# Mutating a minibinder against a DUF4926 domain-containing protein

The target was a DUF4926 domain-containing protein from Methylobacteriaceae.

Target sequence: MPGLFGTVSLRSDHTAWDGERVPAGASGTVVEILKDGEAYVVDIAEPFDTVATVRATELDVVVDNG

Starting binder sequence: SLPVRVTIRVRFARGREQVYAKIETEREVVVLKLTKFARALKRKGRSLSREVVERLAQEAAERGDYQLFFRQMREVVKQ

Structure prediction before any mutation:
């Protein structure tokens, strides 16, 4: 499981709070850990700038800084 | 009214400040990215008002409509 500020990518498509579709493979940095690691807030940089809140089961760890 | 706690977070990344609003209610935690709005305001010599963000976040949470938040923030930037 990633730690805070680890790099992760999304396993599946996600709809952001602003209505944008964030595709599977989008990647970013963990900036919040919710519900004792059940969900993660990811500051997405690729493919575009957004934020996603996703369940732990929907993430792949790219770089673990924890 | 629905109790809402709003926290504005700032993190420096990718060469600039990244700005988020964390909105906590009894049922959910919602995190919205405000970086584009903060930058647009800064280009006009203005800053993001905590009071404005809190007011818009409260309304969005009460209505369950976070797209409303973004529509209203775009109007704030235009002023």
């Amino acid at each position: 499981m990633p730690g805070l500020f680890g790099t992760v990518s999304l396993r599946s498509d996600h709809t952001a709070w602003d209505g944008e579709r964030v595709p599977a493979g989008a990647s970013g940095t963990v900036v919040e850990i919710l519900k004792d690691g059940e969900a993660y807030v990811v500051d997405i940089a690729e493919p575009f700038d957004t934020v996603a809140t996703v369940r732990a089961t929907e993430l792949d760890v790219v770089v673990d800084n924890g | 009214s629905l109790p809402v706690r709003v926290t504005i977070r700032v993190r420096f990344a990718r060469g600039r400040e990244q700005v988020y609003a964390k909105i906590e209610t009894e049922r959910e935690v919602v995190v919205l990215k405000l970086t584009k709005f903060a930058r647009a305001l800064k280009r006009k010599g203005r800053s993001l008002s905590r009071e404005v963000v809190e007011r818009l976040a409260q309304e969005a949470a009460e209505r369950g409509d976070y797209q409303l938040f973004f529509r209203q923030m775009r109007e704030v930037v235009k002023q």

All structures and effects on binding described here were computed, not measured at the bench.

## 1. Arg9Gln

Arg9, on the binder's first strand, formed a salt bridge with target Glu32. The Arg9Gln mutant was predicted to bind less avidly than the starting design. Glutamine hardly reached Glu32, and binder Arg11 traded its salt bridge with target Asp43 for a hydrogen bond to the backbone of target Val31. The lost charge pairing probably explained the decline, and Arg9 was kept.

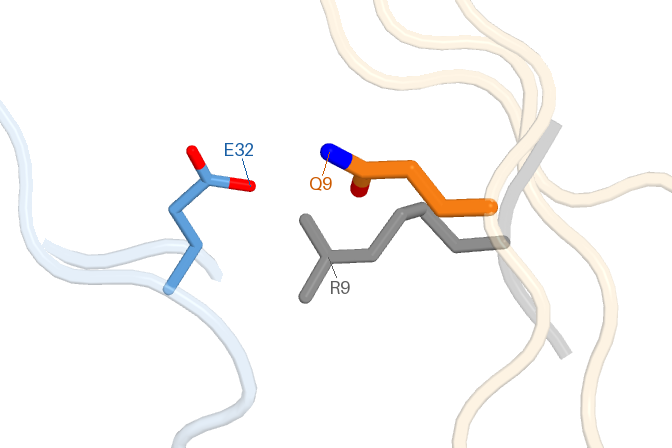
Arg9Gln beside target Glu32, with the old side chain in gray, the new one in orange and the target in blue. Only one of the repeated predictions is pictured each time, with dashes for its possible hydrogen bonds; the text counts only contacts that most of the models share.

## 2. Ala13Leu, Gln67Arg and Phe70Lys

Ala13, on the first strand, had no steady contact. On the third helix, Gln67 lay against target Asp18, and Phe70 against target Trp17 and Asp18. The computed verdict on these mutations was strongly favorable, and the mutant became the best design so far.

Leu13 reached target Phe5, Thr29, Val31 and Asp43. Arg67 hydrogen-bonded to the backbone of target Gly19, while Lys70 kept the phenylalanine's partners and added a salt bridge with Asp18. Filling a partly hydrophobic patch and bringing positive charge to an acidic loop could both have helped, but their contributions could not be separated.

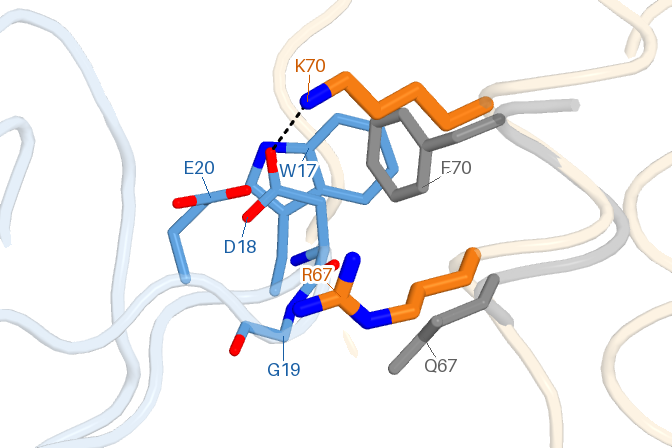
Phe70Lys and Gln67Arg with target Trp17, Asp18, Gly19 and Glu20.

## 3. Lys22Arg

Lys22, on the second strand, made a salt bridge with target Glu32. With Lys22Arg, the binder's modelled hold tightened, and the mutation was carried forward. Arginine preserved the bridge and also rested against the glutamate, while binder Arg11 gave up a recently acquired bridge to the same residue. The broad guanidinium group probably engaged Glu32 more fully than the lysine amine had.

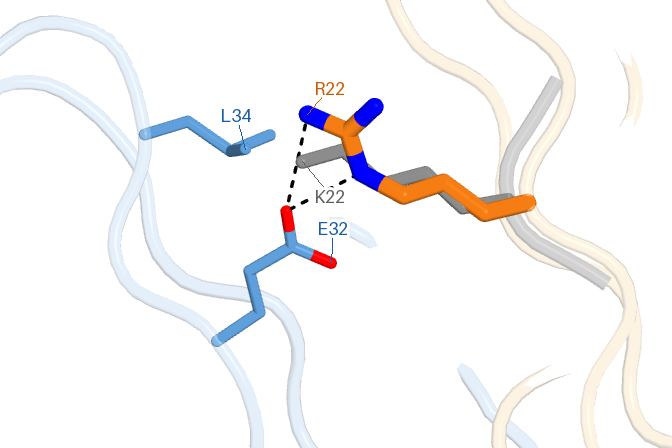
Lys22Arg with target Glu32 and Leu34.

## 4. Arg9Gln

Arg9 still paired with target Glu32 when Arg9Gln was tried in the new background. The calculations indicated that it was roughly neutral toward complex formation, and it was not adopted. Glutamine again only grazed Glu32, and binder Leu13 lost touch with target Val31. Arg22 may by now have held Glu32 well enough to make a previously costly mutation tolerable, although the background had changed elsewhere too.

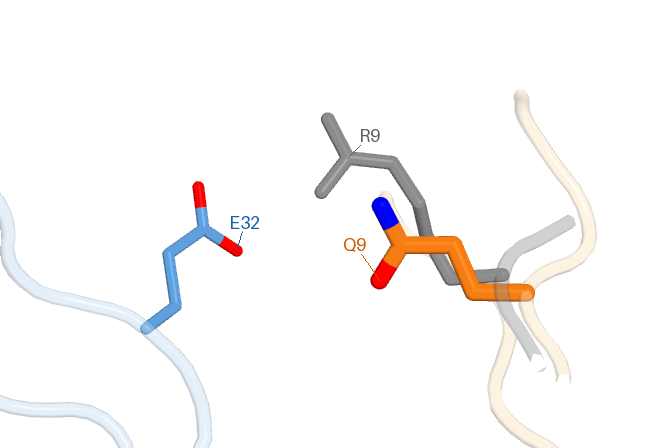
Arg9Gln next to target Glu32.

## 5. Arg9Gln, Arg11Leu and Leu68Ala

Arg9 bridged to target Glu32, while Arg11 lay across target Phe5 and Val31 and hydrogen-bonded to the latter's backbone. Leu68, on the third helix, had no lasting contact. The triple mutant was expected to bind about as well as the best design so far, which stayed unchanged.

Gln9 lost the salt bridge, Leu11 retained only the contact with Val31, and Ala68 stayed out of the interface. Apparently neither arginine was indispensable in this combination.

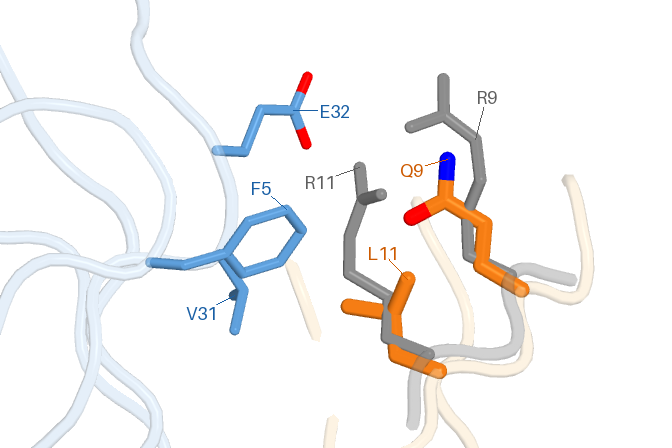
Arg11Leu and Arg9Gln with target Phe5, Val31 and Glu32.

## 6. Arg11Lys, Gln18Glu and Tyr20Asn

Arg11 contacted target Phe5 and Val31. On the second strand, Gln18 skimmed target Asp43, while Tyr20 leaned on Val31 and Asp43 and hydrogen-bonded to the aspartate. The prediction for these mutations was strongly unfavorable, and they were dropped.

The mutant could not be placed reliably on the target, so its contacts were unknown. Asparagine was plausibly too short to replace the tyrosine, and Glu18 may have been repelled by Asp43, but no single mutation could be blamed.

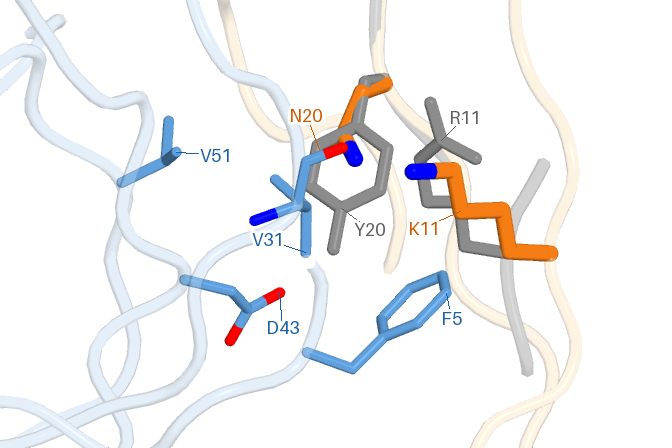
Arg11Lys and Tyr20Asn, laid onto the earlier design's pose, with target Phe5, Val31, Asp43 and Val51.

## 7. Arg11Leu, Phe12Met and Lys36Arg

Arg11 still met target Phe5 and Val31, whereas neither its neighbor Phe12 nor Lys36, on the first helix, touched the target consistently. With these mutations the predicted grip strengthened, giving a new best design so far.

Leu11 kept contact with Val31, Met12 found no steady partner, and Arg36 hydrogen-bonded to the backbone of target Asp49. Binder Arg9 also gained a hydrogen bond to the Val31 backbone. Around target Trp17, binder Glu28 and Val30 took over from Leu32, Lys33 and Phe69. The new backbone bonds were a plausible source of the gain, though none of the mutations was tested alone.

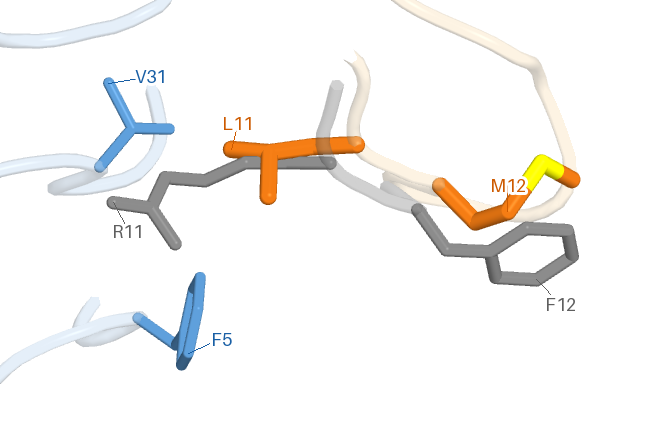
Arg11Leu and Phe12Met with target Phe5 and Val31.

## 8. Arg9Phe, Glu28Val and Leu32Lys

Arg9 now engaged target Val31 and Glu32. Glu28, in a binder loop, sat against target Trp17, and Leu32, on the third strand, brushed target Trp17, Asp18 and Val51. The calculations indicated that the mutations strongly disfavored complex formation, and none was kept.

Phe9 lost the arginine's polar bonds, Val28 stayed on Trp17, and Lys32 formed a salt bridge with Asp18. Binder Arg36 lost its backbone bond, and Arg67 left Asp18. Since glutamine had been tolerated at position 9, these wider disturbances may have mattered more than the missing charge.

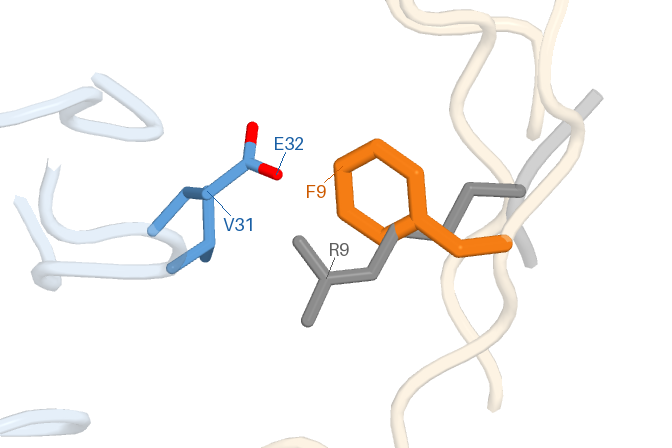
Arg9Phe with target Val31 and Glu32.

## 9. Val30Ile

Val30, on the third strand, rested on target Trp17. The Val30Ile mutant was predicted to bind about as avidly as the best design so far, so valine stayed. Isoleucine made the same contact, suggesting that its extra carbon was accommodated but found little more to bury.

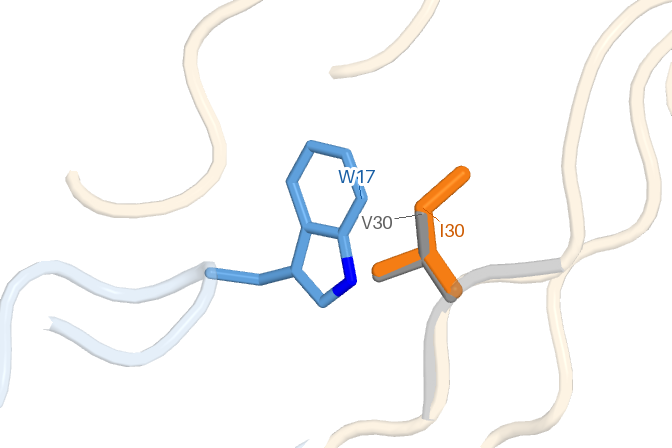
Val30Ile beside target Trp17.

## 10. Lys33Trp

Lys33, on the third strand, formed salt bridges with target Asp43 and Asp49 and ran along target Thr50 and Val51. The computed effect of Lys33Trp was strongly unfavorable, and lysine was retained. No dependable binding geometry emerged. A bulky, neutral indole could not pair with the aspartates, and probably did not fit the space occupied by the slender lysine.

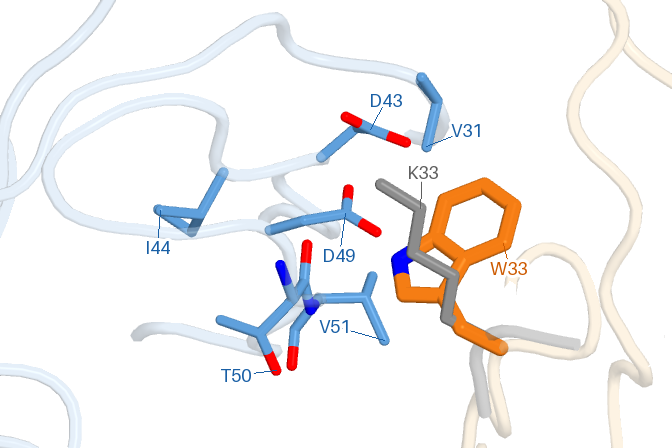
Lys33Trp, laid onto the earlier design's pose, with target Asp43, Asp49, Thr50 and Val51.

## 11. Glu28Asn

Glu28 touched target Trp17 from its loop. With Glu28Asn, the modelled hold was essentially unchanged, and the mutation was not carried forward. Asparagine met Trp17 as well, so this contact seemed not to depend on a negative charge.

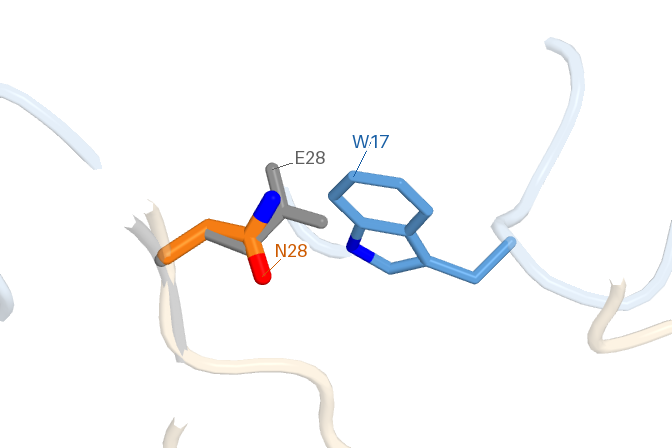
Glu28Asn beside target Trp17.

## 12. Leu11His, Val30Leu and Arg67Ser

Leu11 contacted target Val31, Val30 met target Trp17, and Arg67 lay over target Asp18 and Gly19. By calculation, these mutations weighed heavily against complex formation, and they were discarded.

His11 reached target Phe5 as well as Val31, but Leu30 lost Trp17 and Ser67 scarcely reached Asp18. Binder Glu28 and Tyr66 also left Trp17 as Leu32 and Phe69 moved in. A poorer fit around this target loop was a reasonable explanation, although the more polar histidine could have contributed.

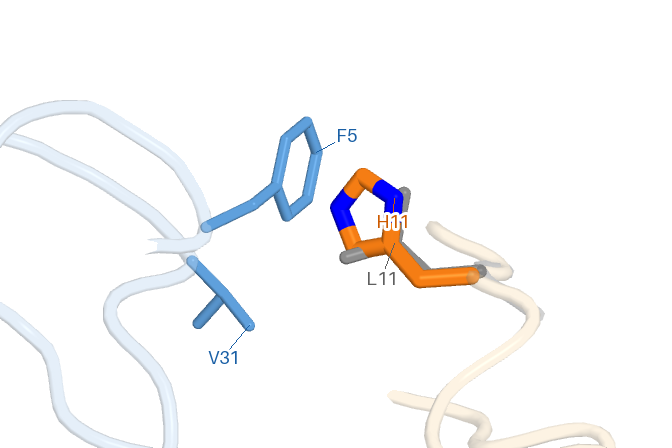
Leu11His with target Phe5 and Val31.

## 13. Gln18Arg, Arg36Lys and Gln72Arg

Gln18 lay at the fringe of target Asp43 and Asp49, Arg36 bonded to the Asp49 backbone, and Gln72, on the third helix, had no steady partner. This mutant was expected to bind far less avidly than the best design so far and was set aside.

Arg18 only grazed Asp43, Lys36 lost the backbone bond, and Arg72 remained unengaged. Binder Arg9 lost its own backbone bond, and Glu28 and Val30 left target Trp17. This undid the contacts gained in mutant 7, hinting at a role for Arg36 without isolating it. Extra positive charge was evidently not enough, even against an acidic surface.

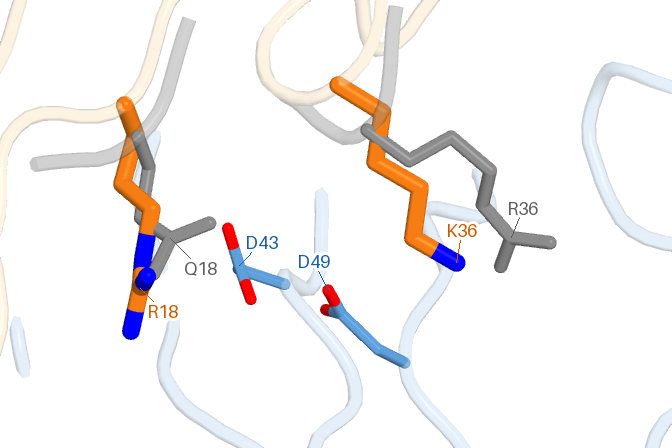
Arg36Lys and Gln18Arg with target Asp43 and Asp49.

## 14. Leu13Thr, Arg14Lys and Val30Gly

Leu13 covered target Phe5, Val31 and Asp43. Arg14, in the following loop, hydrogen-bonded to target Thr29 and bridged to Asp43, while Val30 met target Trp17. The predicted effect was strongly unfavorable, and the mutations were rejected.

Each replacement made only glancing contacts, and the backbone bonds from binder Arg9 and Arg36 disappeared. The smaller side chains probably left the interface underfilled, and glycine may also have destabilized its strand.

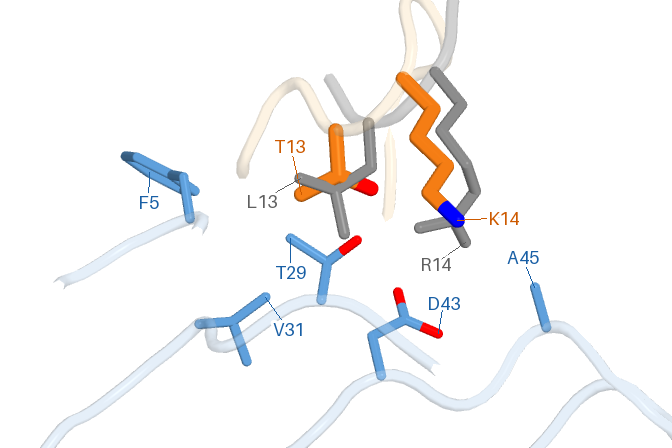
Leu13Thr and Arg14Lys with target Phe5, Thr29, Val31, Asp43 and Ala45.

## 15. Tyr20Asn, Glu28Tyr and Val30Trp

Tyr20 hydrogen-bonded to target Asp43, while Glu28 and Val30 both touched target Trp17. With these mutations the predicted hold loosened greatly, and they were not kept.

The mutant's position on the target was too uncertain to assign contacts. The same had happened in mutant 6, casting suspicion on the shared Tyr20Asn, although the new aromatic rings could also have crowded Trp17.

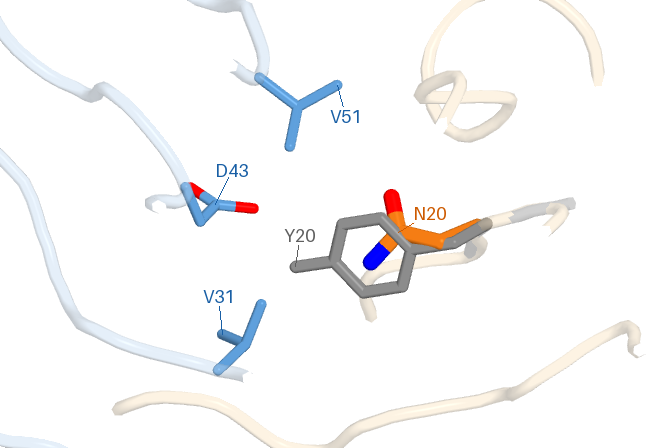
Tyr20Asn, laid onto the earlier design's pose, with target Val31, Asp43 and Val51.

## 16. Arg22Trp, Val29Ile and Leu32Ser

Arg22 paired with target Glu32. On the third strand, Val29 met target Leu34, and Leu32 skimmed target Trp17, Asp18 and Val51. The calculations indicated that these mutations strongly disfavored complex formation, and they were dropped.

Trp22 lay against Glu32 without a salt bridge, Ile29 lost Leu34, and Ser32 only brushed Val51. Binder Arg14 abandoned target Thr29 and Asp43 for target Thr7. Lost charge pairing and a shifted fit probably both contributed.

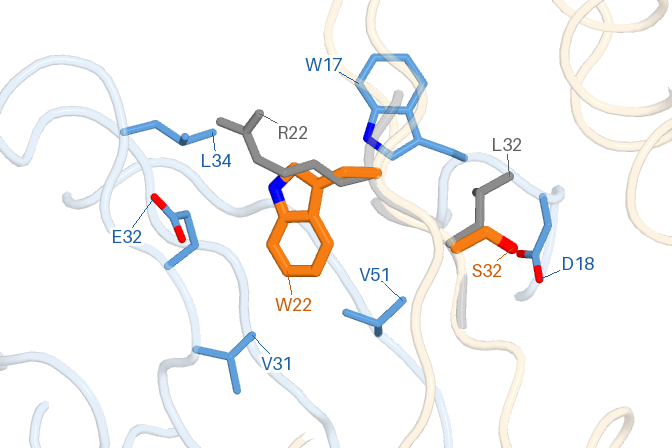
Arg22Trp and Leu32Ser with target Trp17, Asp18, Glu32, Leu34 and Val51.

## The final design and what the target wants

The best design overall was mutant 7, carrying Arg11Leu, Phe12Met, Ala13Leu, Lys22Arg, Lys36Arg, Gln67Arg and Phe70Lys. It was predicted to bind far better than the starting design, with a confidently modelled interface.

Final binder sequence: SLPVRVTIRVLMLRGREQVYARIETEREVVVLKLTRFARALKRKGRSLSREVVERLAQEAAERGDYRLFKRQMREVVKQ

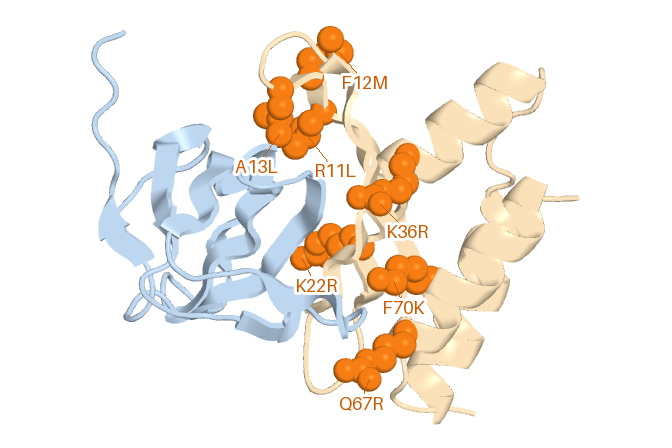
The whole final complex, with the target in pale blue, the binder in pale orange and the side chains that differ from the start as orange spheres.

The predictions favored precisely placed basic side chains. Single mutations gave the clearest support to binder Arg22 at target Glu32 and binder Lys33 at target Asp43 and Asp49, whereas Arg9 mattered in some backgrounds only. Combined mutations suggested keeping binder Arg14 and Tyr20 at target Asp43, Arg36 at the Asp49 backbone, and Arg67 and Lys70 near target Asp18.

The favored design also covered the target's hydrophobic residues: Phe5 with binder Leu13, Val31 with Leu11 and Leu13, Leu34 with Val29, Val41 with binder Val31, and Trp17 with Tyr66 and Val30, where isoleucine served about equally. The predictions argued against tryptophan at binder position 33 and, less specifically, against combinations that shortened positions 13, 20 or 67, put aromatic rings in place of salt-bridging arginines, or added charge without a partner.